# Supplementary Note: Sequence Changes in a 63-Residue Minibinder Against a Gp49 Family Protein

## The starting design

The target was a Gp49 family protein from Pseudomonadota; the sequence used may be one domain of a longer protein.

Target sequence: MDDPLKSEALEASNAEAKAVAKTDNRVDLSEIHEKISSVEYWNPTSSPGVTVANVVLDNGFSVIGKSGAADPKNFNVHLGRKFAVQDAVRKIWELEGYLLKERMYQGEEA

Starting binder sequence: SLSPAAAEWFREARDLLLELSDKGEIAVSREEIEAMSDEDLWEAMEAVQRQFSREKGWWPPPN

Predicted complex (target, then binder):
């Protein structure tokens, strides 16, 4: 079983790293949010507890996020939309991490 | 600056957190929610997603 203090320490460490790292060598969540051009939502007719979000970035790239409520009594359209966007943004964050690593590898002075 | 889509997401997230707090479904107070930055709102919604994944069968959980 995970130690609650260990989990809190990891989250605090991540927050501290974000607060300290104010250079181009980090991925900033706020920069991702600045790049979001539009979001489209839908709930499939056959599975209305599932929310799909298509997050479109300024460069035209799309990333799909999803969420679902297994028990329909817990479904809330607003929760579904928020969770689906967060799912998509986590994928975008991973892509931005790759791009940052590639930029650093290429030696940014060029 | 935030895109209009992102700004709307954060405004709606605050409203949703306030509703959840009023119903006693999350431990964060109304005063705390009203003081949240956009980064705080994002982290709070991830915590809600994690909690509701465990308690209410929402999926997928965040990382």
């Amino acid at each position: 079983m995970d130690d609650p203090l260990k989990s809190e320490a990891l989250e605090a460490s991540n927050a501290e790293a974000k607060a300290v790292a104010k250079t181009d060598n980090r991925v900033d969540l706020s920069e991702i949010h600045e790049k979001i051009s539009s979001v489209e939502y839908w709930n499939p007719t056959s599975s209305p507890g599932v929310t799909v979000a298509n997050v479109v970035l300024d460069n035209g790239f799309s990333v799909i996020g999803k969420s679902g409520a297994a028990d329909p009594k817990n479904f809330n359209v607003h929760l579904g939309r928020k969770f689906a966007v967060q799912d998509a943004v986590r994928k975008i964050w991973e892509l931005e991490g790759y791009l940052l690593k590639e930029r650093m590898y290429q030696g940014e002075e060029a | 600056s935030l895109s209009p889509a992102a700004a709307e997401w954060f405004r709606e997230a605050r409203d949703l957190l306030l509703e959840l707090s009023d119903k006693g479904e999350i431990a964060v107070s109304r005063e705390e929610i009203e003081a949240m930055s956009d980064e705080d709102l994002w982290e709070a919604m991830e915590a809600v997603q994690r909690q509701f994944s465990r308690e209410k069968g929402w999926w997928p959980p965040p990382n």

Every structure and every binding effect described here was computed rather than measured, and should be read as a prediction.

The starting binder met the target mainly through its first and third helices and the loops at its two ends. Near the N-terminus, binder residues L2, A6 and F10 lay against the target's H33. Further along helix 1, W9 covered K82, V85 and Q86 of the target, E12 formed a salt bridge with K82, and L16 rested on H78 and L79.

On helix 3, W42 sat over the target's L29, H33, Q86 and V89, while E46 paired with R90. M45, V48, Q49 and F52 lined the same face, touching F83, L79 or K82. In the C-terminal loop, W58 filled a largely nonpolar pocket formed by G68, A69, F75, L79, G80 and F83. Its neighbor W59 lay on V50, K66 and G68. Backbone hydrogen bonds from G57 and W59 to A70 and G68 tied this loop to the target.

Each mutant below changed the baseline, meaning the best design up to that point.

## 1. A6G/E46K

This mutant carried two swaps, A6G on helix 1 and E46K on helix 3, and it came out behind the starting design in the prediction. The baseline was unchanged.

A6 had rested on the target's H33, and G6 hardly reached it. E46 had held a salt bridge with the target's R90; K46 lost it and only grazed Q86. The binder's Q49 also gave up its hydrogen bond to R90, while E43 gained contact with L10. A likely factor is charge, since lysine and arginine are both positive and cannot pair as glutamate and arginine do. The two swaps were made together, so their shares cannot be separated.

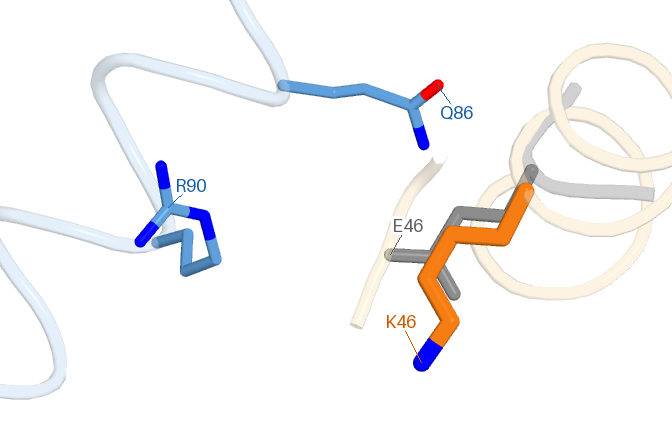
Close-up of E46K near the target's Q86 and R90, with the old side chain in gray, the new one in orange and the target's residues in blue. The close-ups each come from a single predicted structure, whose polar contacts are dashed; the text counts only contacts that most of the models share.

## 2. F10V

F10V shortened a side chain on helix 1, facing the target's H33. The mutant was a poorer predicted binder than the baseline, and F10 was kept.

The phenylalanine had lain against H33, whereas V10 made no lasting contact with the target. Valine is smaller and has no aromatic ring, so it probably left H33 less well covered.

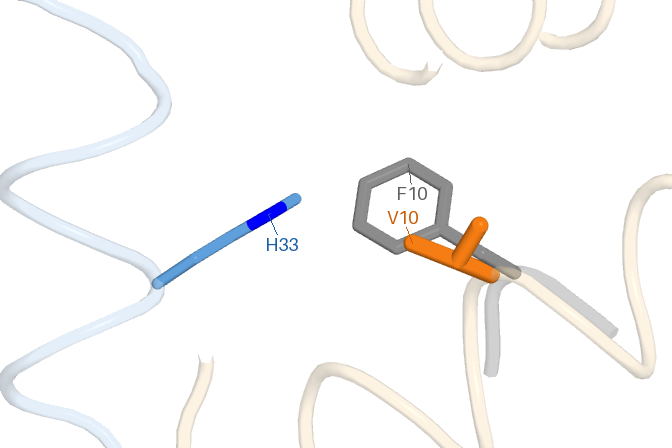
Close-up of F10V beside the target's H33.

## 3. Q49H

The swap here was Q49H, in the middle of helix 3, where the side chain faced the target's F83 and R90. In the prediction the mutant came out ahead, and H49 was carried forward into the baseline.

Q49 had touched F83 and hydrogen-bonded to R90. H49 kept the first contact and lost the second, while W58 of the binder picked up contact with the target's N76. A lost hydrogen bond does not by itself suggest improvement. One possible reason is that histidine's aromatic ring suits the neighboring phenylalanine better than glutamine's amide does.

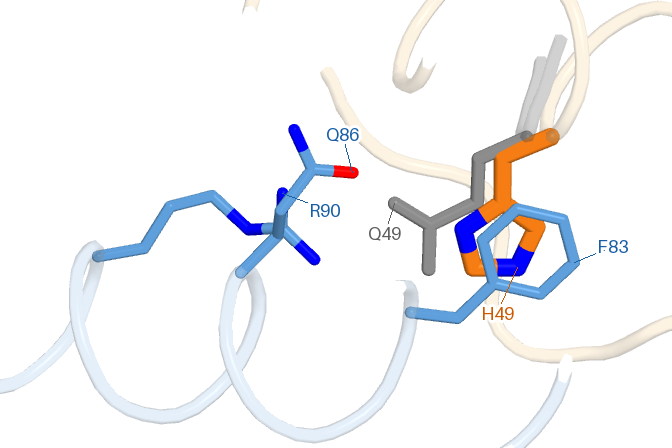
Close-up of Q49H near the target's F83, Q86 and R90.

## 4. E43R

On helix 3, at the edge of the interface near the target's S13, E43R replaced a negative side chain with a positive one. The result was a better predicted binder, and R43 joined H49 in the baseline.

The contacts do not explain this gain. E43 had only brushed S13, and R43 made no steady contact with the target at all. The improvement is best taken as a computed preference at a peripheral position, with its cause left open.

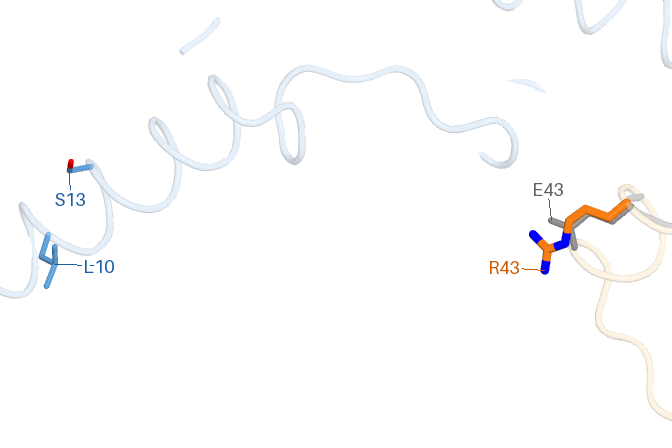
Close-up of E43R near the target's L10 and S13.

## 5. E46Q

E46Q returned to the helix 3 position that paired with the target's R90, this time removing the charge while nearly keeping the size. The mutant fell far behind the baseline in the prediction, so E46 stayed.

With glutamine in place, the salt bridge to R90 was gone and only a slight contact with Q86 remained. Because this was a single swap of similar shape, it points to the negative charge as the feature that mattered, presumably through its attraction to arginine.

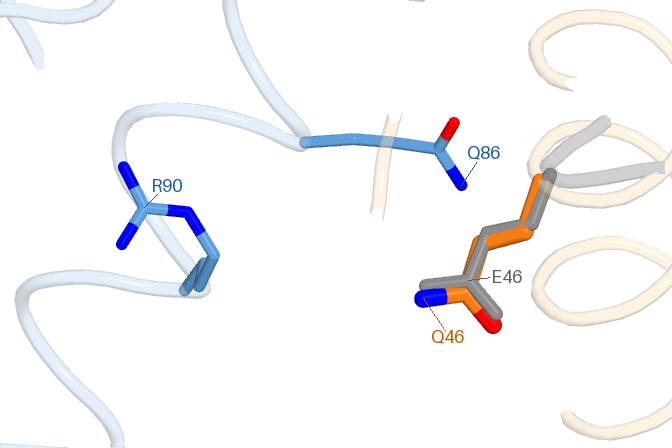
Close-up of E46Q near the target's Q86 and R90.

## 6. E46D

E46D tested the same position with the charge kept and the side chain shortened by one carbon. It too was a poorer predicted binder than the baseline, though not by the wide margin seen with glutamine, and it was not adopted.

D46 still formed the salt bridge with the target's R90, so the listed contacts alone do not account for the loss. The shorter reach of aspartate may have made that pairing less favorable.

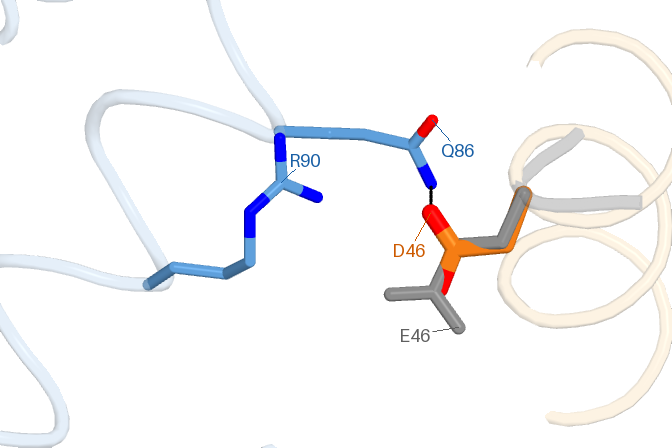
Close-up of E46D near the target's Q86 and R90.

## 7. P62W

P62W put a large aromatic side chain in the C-terminal loop, at a position resting on the target's R90. The mutant came out far behind in the prediction, leaving the baseline as it was.

P62 had been in contact with R90. W62 instead made only light contact with D87 and K91, and the binder as a whole shifted on the target. Tryptophan is much bulkier than proline, and the site probably could not take the extra size without disturbing the pose.

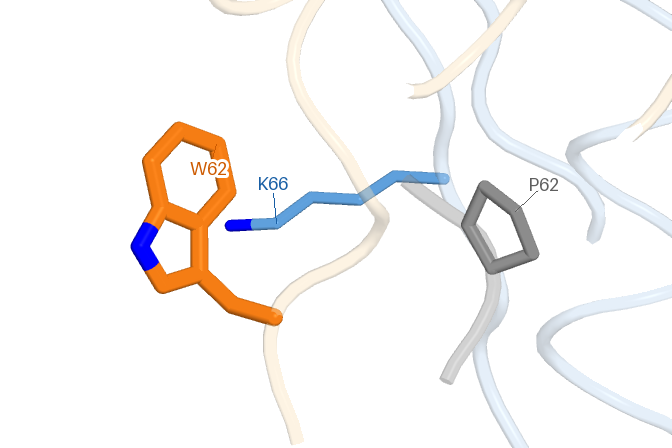
Close-up of P62W with the target's K66, the old binder laid onto the new pose.

## 8. W58R

W58R changed the C-terminal loop residue that filled the pocket formed by the target's G68, A69, F75, N76, L79, G80 and F83. As a predicted binder the mutant was far poorer than the baseline, and W58 was retained.

In the baseline, W58 also used its side chain to hydrogen-bond to the backbone of N74. With arginine there, the modelling no longer settled on a trustworthy placement, so no new contacts can be described. A plausible reason is that a charged, non-aromatic side chain is a poor replacement for tryptophan in a mostly nonpolar pocket.

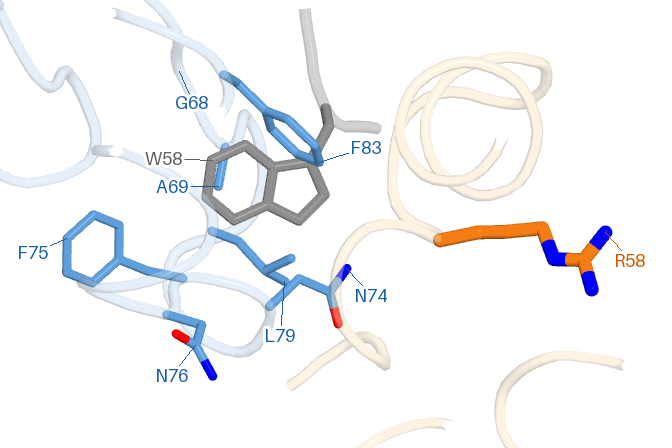
Close-up of W58R near the target's G68, A69, N74, F75, N76, L79 and F83, the mutant laid onto the earlier design's pose.

## 9. A6N/W58R

Here W58R was combined with A6N, a polar swap on helix 1 where the small alanine sat against the target's H33. The double mutant was far behind the baseline in the prediction and was dropped.

Again no reliable pose emerged, so the new contacts of N6 and R58 are unknown. W58R had already fared this badly alone, which is enough to account for the result. What A6N contributed, for good or ill, cannot be told.

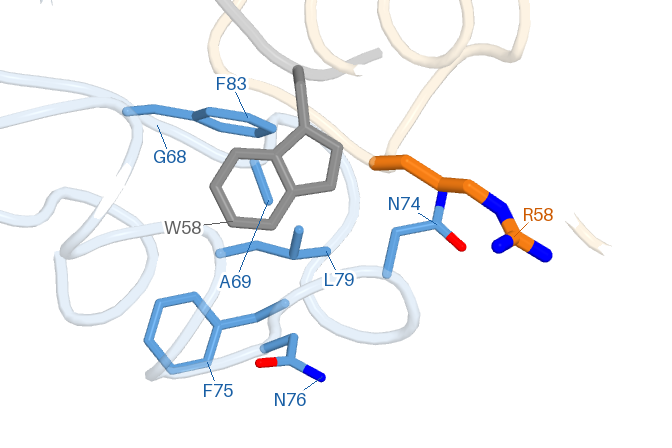
Close-up of W58R in the double mutant, near the target's G68, A69, N74, F75, N76, L79 and F83, laid onto the earlier design's pose.

## 10. W9Y/K56Y

Two tyrosines were introduced: W9Y on helix 1, over the target's K82, V85 and Q86, and K56Y at the end of helix 3, beside N74. Far poorer predicted binding followed, and neither swap was carried forward.

Y9 still touched K82 and V85 and gained a side-chain hydrogen bond to the backbone of K82, but it lost Q86. Y56 stayed against N74 without the backbone hydrogen bond that K56 had made there. Elsewhere, E46 lost its salt bridge with R90 and W58 its hydrogen bond to N74, while W59 gained contact with S67. The loss of those two polar links may explain much of the drop, but the pair does not show which swap caused it.

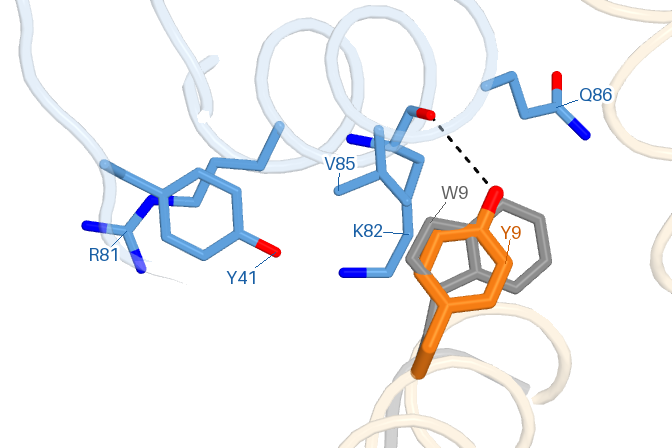
Close-up of W9Y near the target's Y41, R81, K82, V85 and Q86.

## 11. L2Y/F10T

L2Y, in the N-terminal loop, and F10T, on helix 1, altered two nonpolar residues that both lay against the target's H33. The mutant ended far behind in the prediction, and the baseline kept L2 and F10.

No dependable pose was found, so the contacts of Y2 and T10 cannot be given. Threonine is small and partly polar, and F10V had already shown a loss when the ring was removed; F10T may have done similar harm. The effect of L2Y remains unresolved.

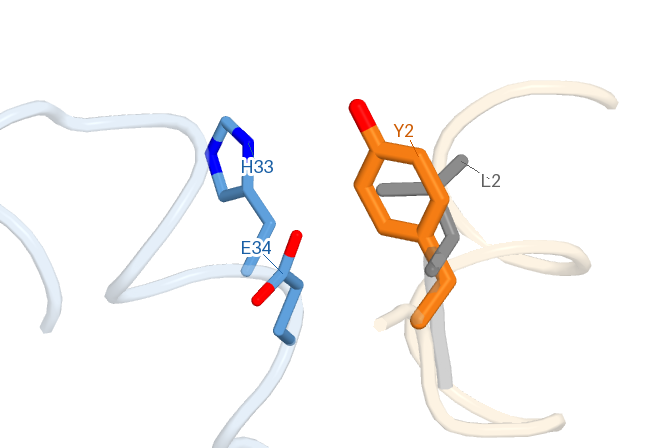
Close-up of L2Y near the target's H33 and E34, the mutant laid onto the earlier design's pose.

## 12. F52L

F52L exchanged an aromatic side chain for a branched one on helix 3, next to the target's L79. This mutant was a poorer predicted binder, and F52 remained in the baseline.

L52 moved its contact from L79 to F83, and the binder's V48 lost its own contact with F83. Leucine is nonpolar too, so the likelier problem is its smaller size and missing ring.

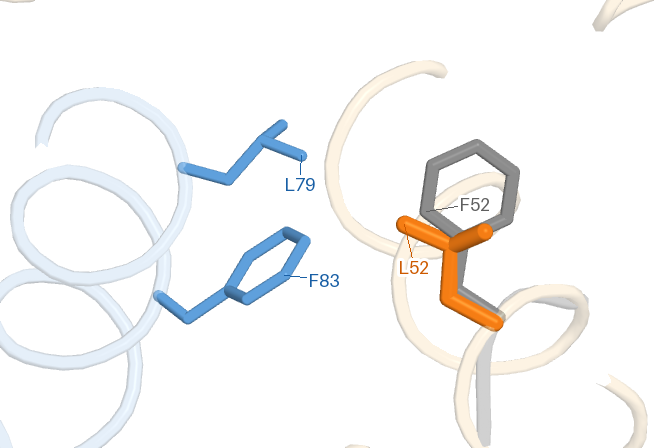
Close-up of F52L near the target's L79 and F83.

## 13. S1N/F10W

S1N changed the first residue, which lightly touched the target's E34, and F10W enlarged the aromatic side chain against H33. Together they put the mutant far behind the baseline in the prediction, and both were set aside.

W10 kept the contact with H33, while N1 made no steady contact. W42 gained contact with L29 and M45 with Q86, but E12 no longer lay against K82. Tryptophan's extra bulk may have strained the fit around H33, though S1N could also have contributed.

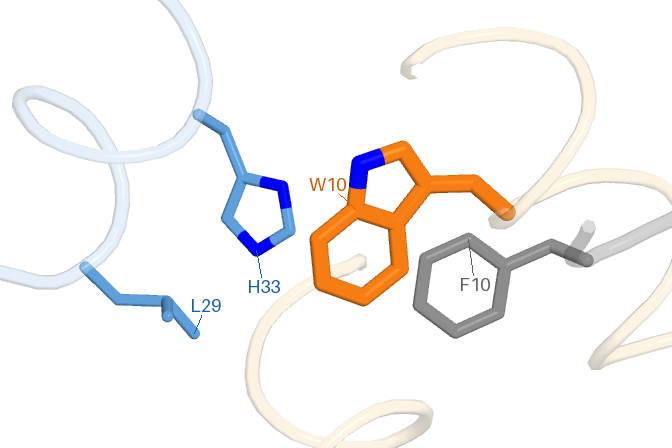
Close-up of F10W near the target's L29 and H33.

## 14. D40E/A44L

Both swaps lay on helix 3, at positions without steady target contact: D40E lengthened an acidic side chain, and A44L enlarged a nonpolar one. The mutant came out ahead in the prediction, and E40 and L44 entered the baseline together.

E40 now lightly touched the target's L10 and N14, and L44 just reached K6. S3 gained a backbone hydrogen bond with H33 and M45 gained contact with Q86, while V48 lost F83. The longer side chains may have helped by extending the edge of the interface, but the credit cannot be divided between them.

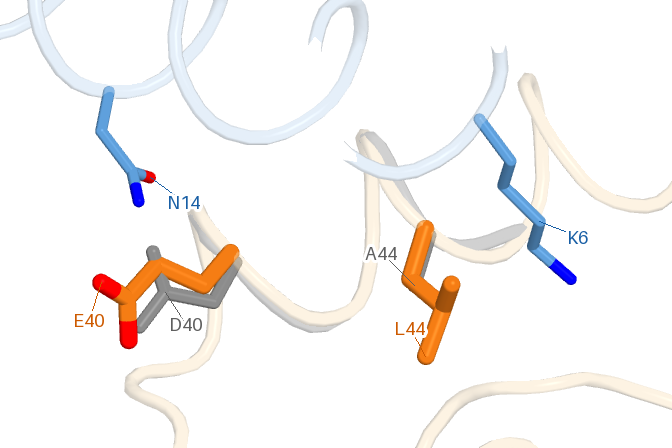
Close-up of D40E/A44L near the target's K6 and N14, the old binder laid onto the new pose.

## 15. W9Q/R43M

W9Q replaced the helix 1 tryptophan over K82, V85 and Q86 with a polar side chain, and R43M removed the charge from a helix 3 residue lightly touching the target's S13 and A17. Predicted binding was far poorer, and the baseline held.

The modelling gave no pose firm enough to describe Q9 or M43. Since W9 had much the larger contact area, losing its broad aromatic surface is the more likely cause, but the two swaps were not tested apart.

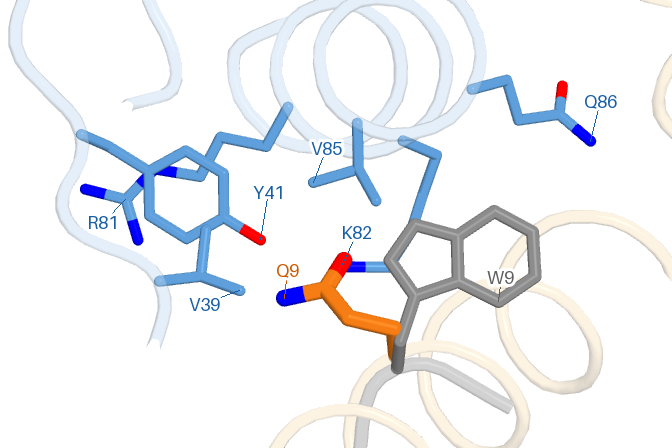
Close-up of W9Q near the target's V39, Y41, R81, K82, V85 and Q86, the mutant laid onto the earlier design's pose.

## 16. L16Q/E46D

L16Q placed a polar side chain on helix 1 where leucine rested on the target's H78 and L79, and E46D again shortened the partner of R90. The pair was far behind the baseline in the prediction and went no further.

Q16 kept H78 but lost L79, and D46 preserved the salt bridge. W58 gained contact with S67. E46D alone had cost less on an earlier baseline, so L16Q probably added to the damage, as a polar amide suits leucine poorly as a neighbor.

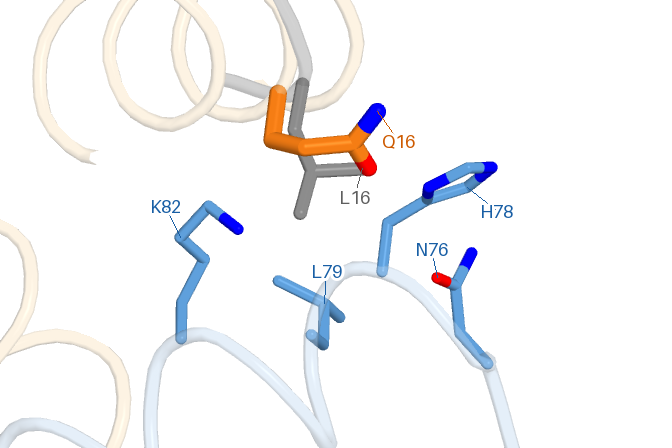
Close-up of L16Q near the target's N76, H78, L79 and K82.

## 17. L44F/F52L

L44F enlarged the recently added leucine near the target's K6, and F52L again removed the ring beside L79. The mutant was a poorer predicted binder than the baseline, which kept L44 and F52.

F44 made no steady contact, and L52 once more touched F83 instead of L79. The pose shifted: A5 gained I36 and A13 gained K82, while E12 lost its contact with K82 beyond the salt bridge. F52L had also lost ground alone, so it may account for the result; L44F cannot be judged separately.

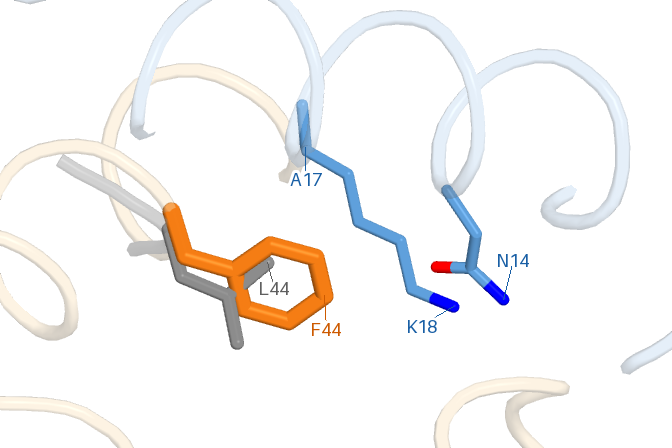
Close-up of L44F near the target's N14, A17 and K18, the old binder laid onto the new pose.

## 18. M36W

M36W put a bulky aromatic side chain in the loop before helix 3, where methionine lightly touched the target's L10. It fell far behind in the prediction, and M36 was kept.

No reliable pose was obtained, so W36 has no contacts to report. M36 itself touched little, which makes the simple loss of its contact an unlikely explanation; the added bulk may have disturbed the loop.

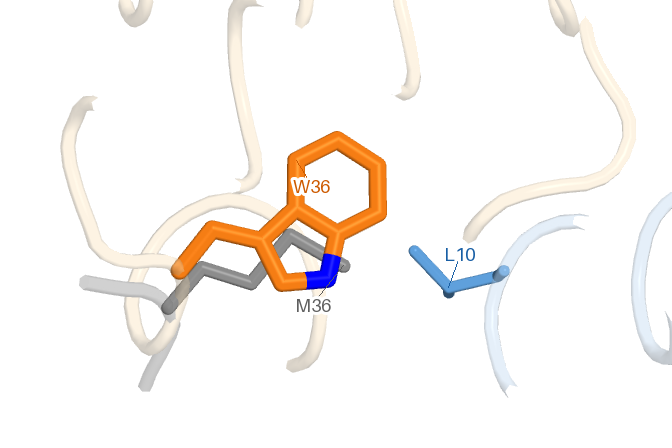
Close-up of M36W near the target's L10, the mutant laid onto the earlier design's pose.

## The best design

The overall best was the baseline formed by Q49H, E43R and D40E/A44L. It was a far better predicted binder than the starting design, with a confidently modelled interface.

Final binder sequence: SLSPAAAEWFREARDLLLELSDKGEIAVSREEIEAMSDEELWRLMEAVHRQFSREKGWWPPPN

Most original contacts survived, including W58 in its pocket, W9 over K82, V85 and Q86, and E46 paired with R90. Compared with the start, S3 made more hydrogen bonds around H33, Q51 gained one to K6, and M45 also reached Q86. The hydrogen bond from position 49 to R90 was gone.

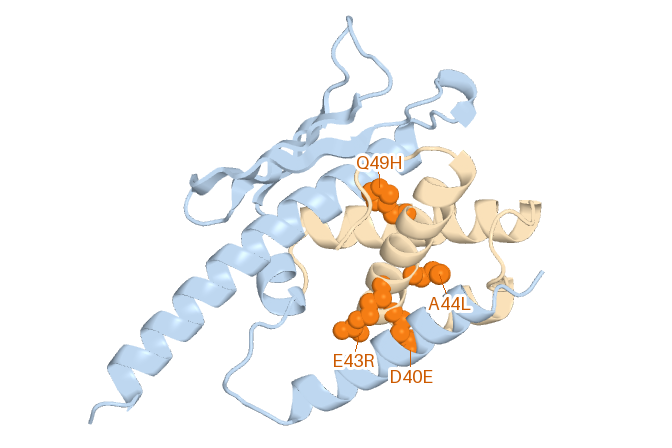
The whole final complex, with the target in pale blue, the binder in pale orange and the side chains that differ from the start as orange spheres.

## What this target wants from a binder

The predictions favor a binder that keeps large aromatic side chains at a few anchor points. Position 58 needs tryptophan's broad surface in the pocket around G68, F75, L79 and F83; arginine failed there alone and in a pair. Position 10 favors phenylalanine against H33: valine lost alone, and threonine and tryptophan lost in pairs. Phenylalanine is also preferred at 52, beside L79, over leucine. Tryptophan at 9 looks important over K82, V85 and Q86, though tyrosine and glutamine were tried only alongside other swaps.

Position 46 calls for glutamate opposite R90. Glutamine lost the salt bridge and fared far worse, aspartate kept it and still lost ground, and lysine did poorly in a pair. Leucine at 16, against H78 and L79, is probably worth keeping, with the same caution about paired swaps.

The gains came on helix 3: histidine at 49, arginine at 43, and glutamate at 40 with leucine at 44, the last two credited only jointly. Several of these residues touched the target lightly or not at all, so a short contact list is no reason to ignore a position.

What the predictions advise against is polar or charged side chains in the nonpolar pocket, loss of the negative charge facing R90, and added tryptophans in the loops at 36 and 62, where the extra bulk came with an unreliable or shifted pose.